# Shaping a minibinder for an anti-sigma factor antagonist

The target is an anti-sigma factor antagonist from an Actinomycetes bacterium.

Target sequence: MNVPGTEPLSLTATRTDERTHLVTVVGDVDLATAARLAEYLDQFEDRNVVVDLSSVWFLDSSGIQALLAAHRRIERRGGVLTIRGATPIVQKVLRVTGLDQVLSLEGHD

Starting binder: SSYDFRDFVLSSDDIELLRDVLEDIEDLQEILKDSLKKLEEKGAEEEDIEMLKRIAEESQRNNKDFIERLKKRLKELEQ

A model of the two together, with the target as the first chain:
């Protein structure tokens, strides 16, 4: 049985149009992995980035910090970071912290 | 290991990088404090208030030493 927090974070990106990338995140985003997420998102600094969190069931303060940092850098460069598919527990974390008012969250529409 | 990122930042001479990282952390901590005040003022569920308190405490605990080191490094570079 693998120890939580030691699993590799899986990050993949696909280009969905000229200026938009879809980044799929699989695994926990915590103190051990959040820096990798932040660094990965940094490569899309002048793009629209959709971050798919549908396979993330754990997000702590370090993960929130990584998402906020990426949001700020992408917006500073004229892009938009949008969160897609947050699981119920991640949605609660974002709502309780107030980050659902700061980050762009894709509706189900 | 994620220790590489913090060590990389702290060893850098890039003042703007150091400031950006510090601002990201401080901005989150301010957001968490503001949200806690709002939840308490509107009488939110105790479970939500406790969850937010634990997240805020975790952020402070995980970043306290790093913030001090960032500020010290910035002071040294700005001399």
């Amino acid at each position: 049985m693998n120890v939580p927090g030691t699993e590799p974070l899986s990050l993949t990106a696909t280009r969905t149009d000229e200026r938009t990338h879809l980044v799929t995140v699989v695994g926990d985003v915590d103190l051990a992995t959040a820096a990798r997420l932040a660094e990965y998102l940094d490569q899309f600094e002048d793009r629209n980035v959709v971050v798919d969190l549908s396979s993330v069931w754990f997000l702590d303060s370090s993960g929130i910090q990584a998402l906020l940092a990426a949001h700020r850098r992408i917006e500073r460069r004229g892009g938009v970071l949008t969160i897609r598919g947050a699981t119920p527990i991640v949605q609660k974390v974002l709502r309780v912290t107030g980050l659902d008012q700061v980050l762009s969250l894709e509706g189900h529409d | 290991s994620s220790y590489d990122f913090r060590d990389f930042v702290l060893s850098s001479d890039d003042i703007e990088l150091l400031r950006d990282v510090l601002e990201d952390i401080e901005d989150l901590q301010e957001i968490l404090k503001d949200s806690l005040k709002k939840l308490e003022e509107k009488g939110a569920e105790e479970e939500d208030i406790e969850m937010l308190k634990r997240i805020a405490e975790e952020s402070q605990r995980n970043n306290k030493d790093f913030i001090e080191r960032l500020k010290k490094r910035l002071k040294e570079l700005e001399q």

All structures and effects on binding described here are computed estimates, and none has been tested by experiment.

## The contact faces of the binder's helices

What happens when the binder takes F5E, I31F and S59M together? Its I31 packs against target L68, while F5 and S59 only graze target A35 and S61. The mutant ranks far lower than the parent sequence, the best design so far. No reliable pose emerges. Phenylalanine may be too bulky beside L68, but the mutations cannot be separated.

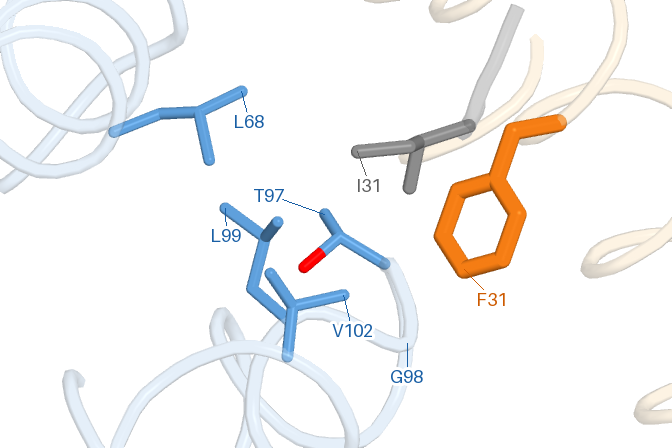
I31F overlaid on the parent's pose near target L68, T97 and L99, with the old side chain gray, the new one orange and target residues blue. Throughout, dashed lines are the polar contacts of just the one model drawn; the text follows the consensus of the predictions, so the two can differ.

How do D20N, M51E and S59N fare? Binder D20 forms a salt bridge with target R76, M51 lies against target K92, V93 and V96, and S59 brushes S61. The modelled interface deteriorates sharply. E51 pairs with K92 and N59 hydrogen-bonds to target Q65, but N20 hardly reaches R76. The new polar contacts probably cannot repay the lost bridge and methionine packing.

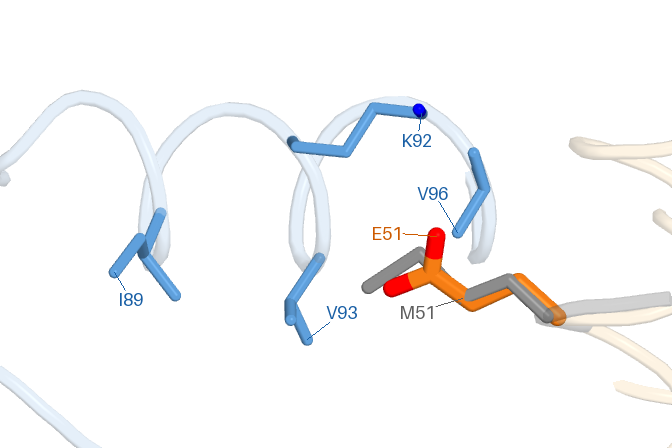
M51E beside target K92, V93 and V96.

What about F5L, D48E and L52F? Binder F5 grazes target A35, D48 bridges to K92 and R95 and rests on V96, and L52 covers V96 and T97. This is a much poorer predicted binder, with no dependable pose. Longer or larger side chains at 48 and 52 may crowd V96.

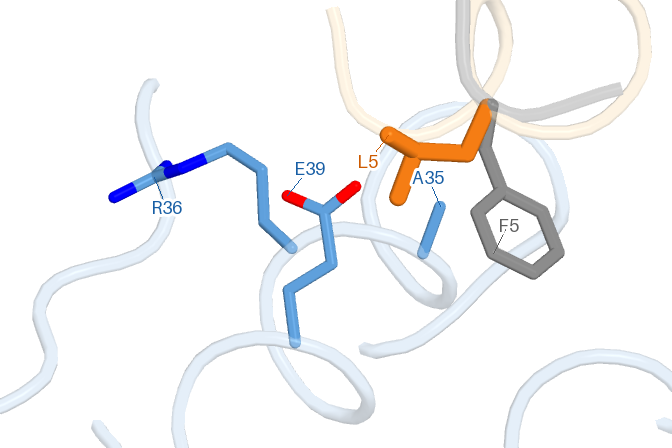
F5L overlaid on the parent's pose near target A35, R36 and E39.

Where do D24W, E47Q and M51A lead? Binder D24 touches target A69 and pairs with R73, E47 pairs with K92, and M51 covers K92, V93 and V96. The mutant ranks far lower and cannot be placed with confidence. Removing both acids and most of the methionine plausibly weakens both contacting helices.

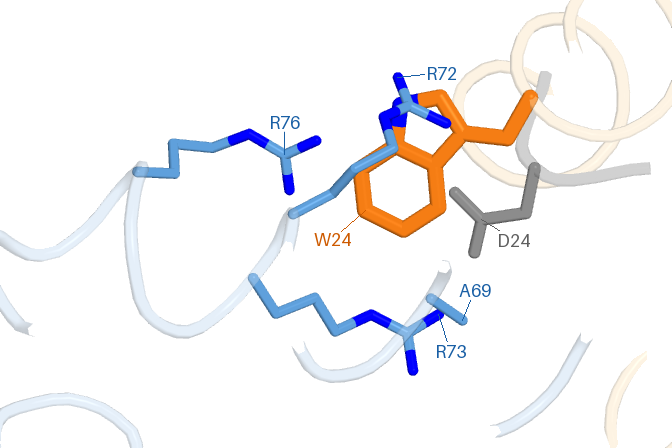
D24W overlaid on the parent's pose near target A69, R72 and R73.

## The binder's ends and the interface margins

Do D4E and V9P matter, when neither binder residue steadily touches the target? The modelled interface deteriorates greatly. Neither replacement makes contact, but binder E58 stops packing on target S61. Proline lacks the backbone NH that helical hydrogen bonding needs, so it may disturb helix 1.

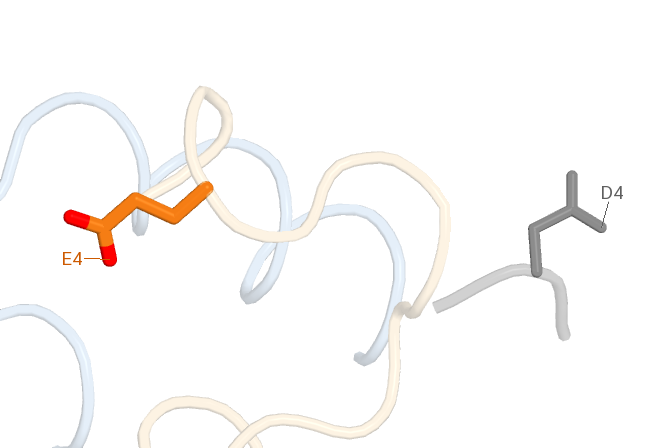
D4E, with the old binder overlaid on the new pose and no target residue nearby.

What of S12P, E26K and E78N, also at binder positions without steady contacts? The result is a far poorer predicted binder whose pose is uncertain. Contacts do not explain this, though the binder's own fold may be affected.

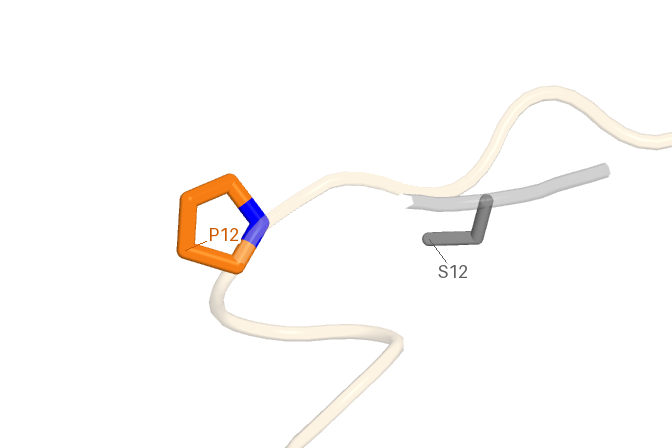
S12P overlaid on the parent's pose, with no target residue nearby.

How does the binder respond to E23I, L39A and N62F? Its E23 has no steady partner, L39 skims target V96, and N62 skims target L31, S61 and S62. The mutant ranks much lower. I23 and A39 make no lasting contact, while F62 packs on L31 and S62. Binder I55 loses its packing on S61, and E58 loses a hydrogen bond to S61 and its packing on target D60. The ring may gain its place at its neighbours' expense.

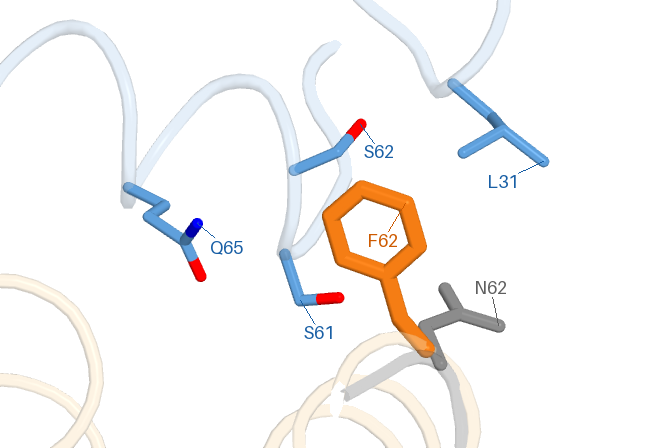
N62F beside target L31, S61, S62 and Q65.

## Helix 2, between target T97 and R72

What follows from L17K, R19K and S35Q? Binder L17 and R19 have no steady contacts, while S35 packs on target T97 and hydrogen-bonds to its backbone. The modelled interface improves, and this mutant becomes the parent sequence. Q35 bonds to the backbone of target V96 and packs on T97 and G98, while binder I25 gains contact with Q65. Glutamine's longer reach is a plausible reason, although the lysines, which stay clear of the target, could contribute.

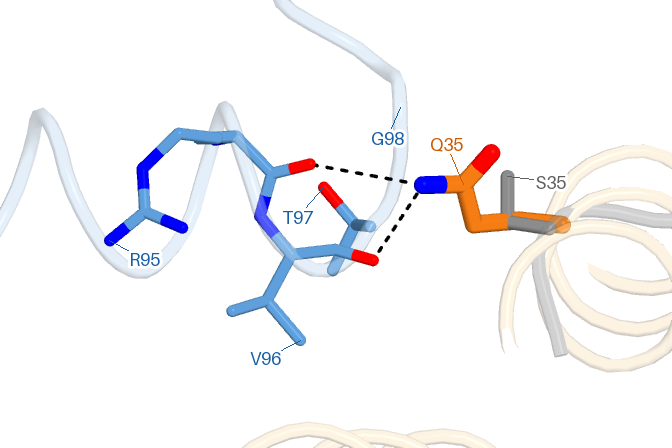
S35Q beside target V96, T97 and G98.

What do E23I, Q35T and N63I do to this parent? Binder E23 now packs and pairs with target R72, Q35 holds the V96 to G98 stretch, and N63 grazes Q65. The mutant ranks far lower, with no trustworthy pose. Isoleucine cannot keep the salt bridge, and threonine may be too short to stand in for glutamine.

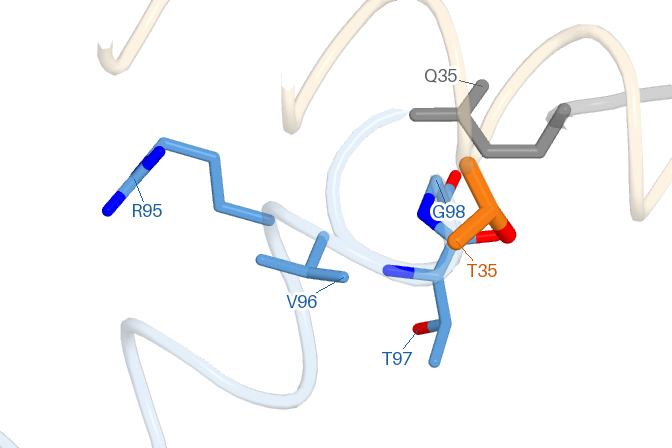
Q35T overlaid on the parent's pose near target V96, T97 and G98.

And D27V with E78G? Binder D27 packs against target R72 and forms a salt bridge with it, while E78 has no steady contact. This is a better predicted binder, and both mutations carry forward into the parent sequence. V27 keeps the packing and G78 stays clear. Binder D24 gains a backbone hydrogen bond to target Q65, while I25 loses its packing there. Valine may suit arginine's hydrocarbon stem while binder E23 and D24 satisfy its charge, though E78G may share the credit.

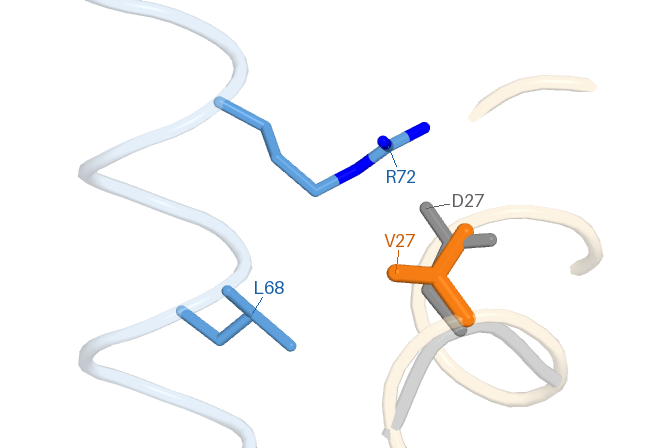
D27V beside target L68 and R72.

## Around target V96 and Q65

What comes of F8R, M51Q and L52T? Binder F8 has no steady partner, M51 covers target K92, V93 and V96, and L52 rests on T97. The modelled interface deteriorates markedly. R8 pairs with target E39 and T52 bonds to the V96 backbone, but Q51 packs only on V96, and binder D24 loses its Q65 bond. Polar side chains seem poor substitutes on this largely nonpolar patch.

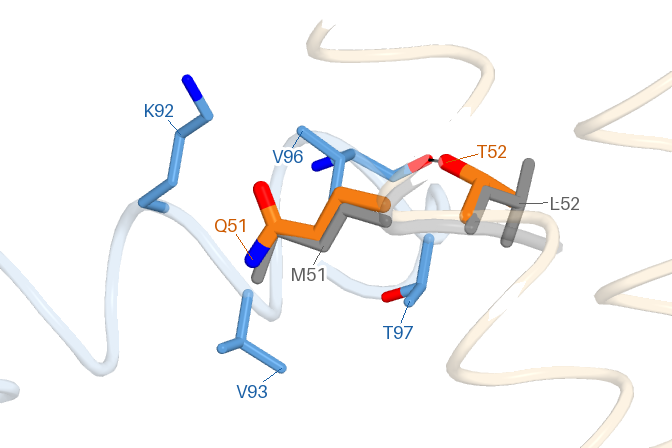
M51Q and L52T beside target K92, V93, V96 and T97.

How does M51Q fare alongside I25Q and E58Q? Besides the methionine's packing, this involves binder I25, which brushes target Q65, and E58, which hydrogen-bonds to S61 close to the like-charged D60. The mutant ranks far lower and has no reliable pose. Any relief of charge repulsion is apparently outweighed, perhaps by losing the methionine.

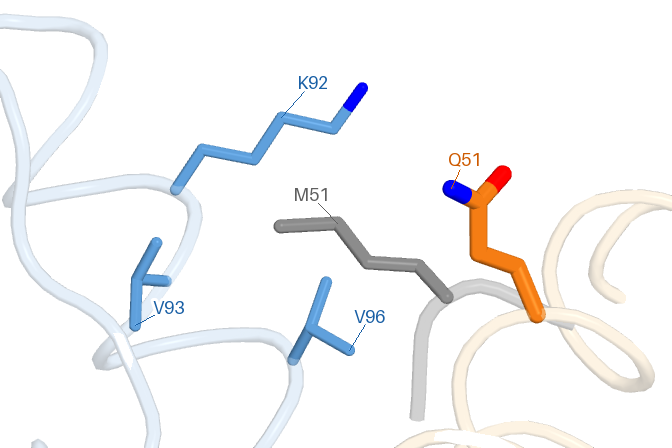
M51Q overlaid on the parent's pose near target K92, V93 and V96.

What if M51Q comes with only L32M? Binder L32 packs on target T97, near the patch that M51 covers. Predicted binding is much poorer. M32 keeps the T97 contact, whereas Q51 merely grazes K92, and binder F5 loses the packing it has in the parent on target E39. This points toward position 51, without isolating it.

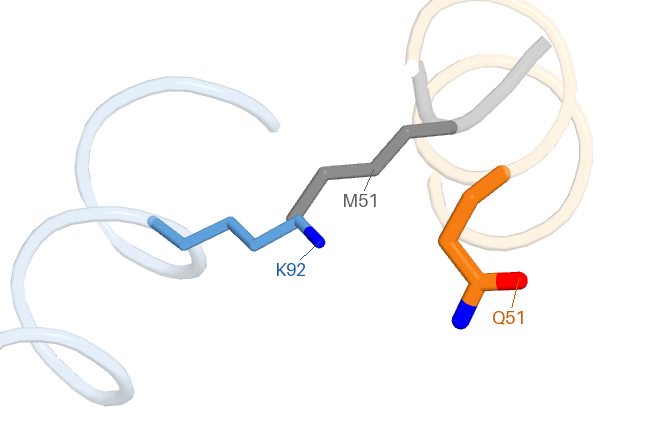
M51Q beside target K92, with the old binder overlaid on the new pose.

How do D24Y, I25H and M51V compare? Binder D24 bridges to target R72 and R73 and contacts A69 and Q65, I25 brushes Q65, and M51 spans K92, V93 and V96. The modelled interface deteriorates steeply. Y24 packs on A69 and R72 and H25 on Q65, but the salt bridges from position 24 vanish. V51 reaches only V96, suggesting that this position needs length as well as nonpolar character.

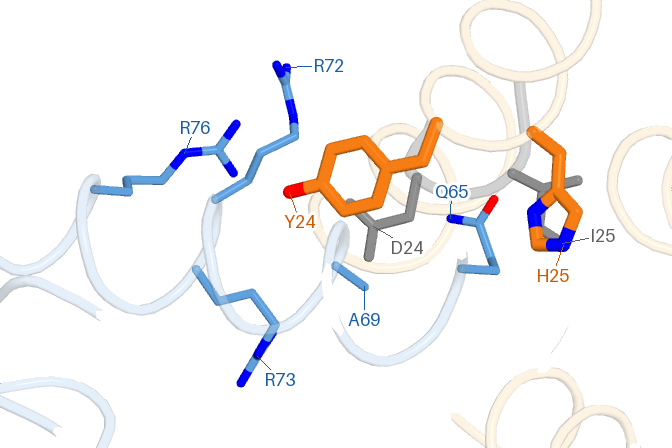
D24Y and I25H beside target Q65, A69, R72 and R73.

## The charged edges and their nonpolar neighbours

What is the effect of D24E, E58N and S59R? Binder D24 pairs with target R72 and R73, E58 bonds to S61, and S59 skims S61. The mutant ranks far lower, and its placement is uncertain. Position 24 keeps its charge, so altered reach there or the changes near S61 may be responsible.

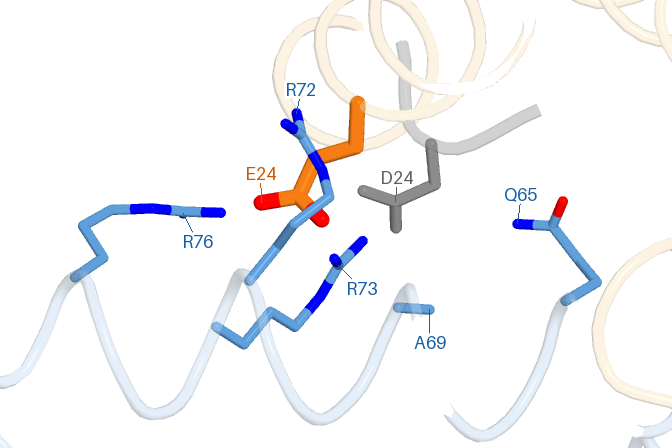
D24E overlaid on the parent's pose near target A69, R72 and R73.

Where do E23K, L32F and L39F leave the design? Binder E23 pairs with target R72, L32 packs on T97, and L39 grazes V96. It becomes a far poorer predicted binder. The rings pack on T97 and V96, but the pose shifts, K23 has no steady partner, and binder D24 loses its links to R73 and Q65. Lysine may be repelled by R72, and the rings may displace the helix.

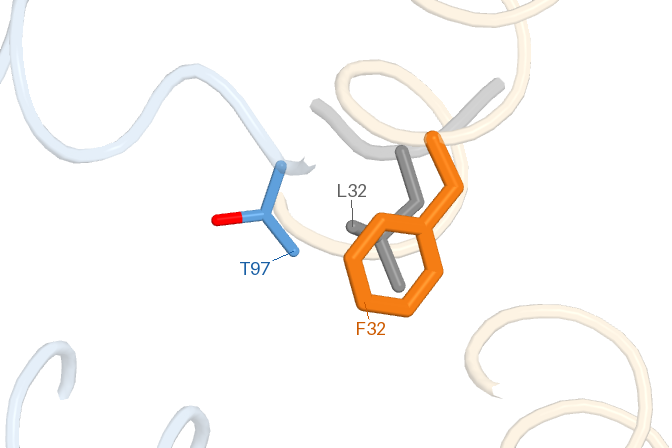
L32F beside target T97.

What happens with I31V, D48F and M51Q? Binder I31 touches target L68, D48 pairs with R95 and rests on V96, and M51 covers K92, V93 and V96. The mutant ranks much lower, without a dependable pose. Giving up a salt bridge while reducing nonpolar cover is a likely cause.

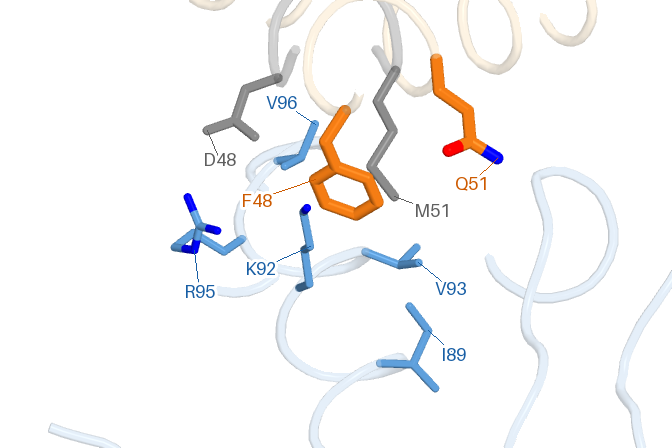
D48F and M51Q overlaid on the parent's pose near target K92, R95 and V96.

How do F5Y, M51A and E58L turn out? Binder F5 packs on target A35 and E39, M51 on K92, V93 and V96, and E58 bonds to S61 beside D60. The modelled interface deteriorates, though less severely than with the other losing mutants. Y5 keeps the ring's contacts, A51 scarcely touches V96, and L58 packs on D60 but cannot bond to S61. Removing the repulsion, along with new packing by binder I31 on target L99 and L52 on V96, may soften the loss.

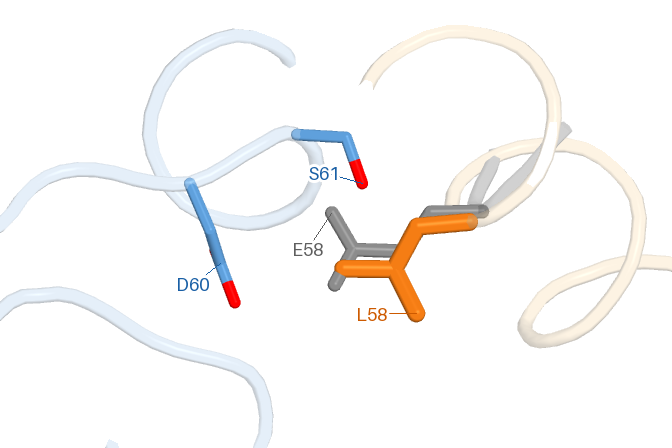
E58L beside target D60 and S61.

## The whole interface

The best design carries L17K, R19K, D27V, S35Q and E78G. It ranks higher than the starting binder, and its interface is predicted with confidence.

Final binder: SSYDFRDFVLSSDDIEKLKDVLEDIEVLQEILKDQLKKLEEKGAEEEDIEMLKRIAEESQRNNKDFIERLKKRLKELGQ

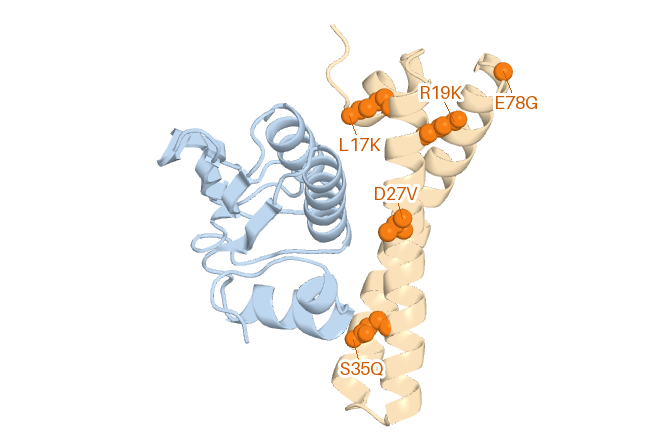
The final complex, with the target pale blue, the binder pale orange and the mutated side chains as orange spheres.

The predictions favor a nonpolar centre, with binder L28 and I31 against target L68, and L32, L52 and I55 against T97. They favor a long, flexible methionine at 51 across K92, V93 and V96. Every mutant replacing it ranks lower, although each also carries other mutations.

Around that centre, they favor acids at binder 20, 23 and 24 facing target R76, R72 and R73, and at 47 and 48 facing K92 and R95. Valine at 27 suits R72, glutamine at 35 reaches the V96 backbone, and a ring at 5 rests on A35 and E39. Binder E58 holds S61 despite the nearby D60.

The modelled results argue against shorter or polar residues at binder 51, phenylalanine at 31, 32, 52 or 62, proline in helix 1, and removing the acids at 20, 23, 24, 47 or 48. These cautions all come from combined mutations, so each is tentative on its own.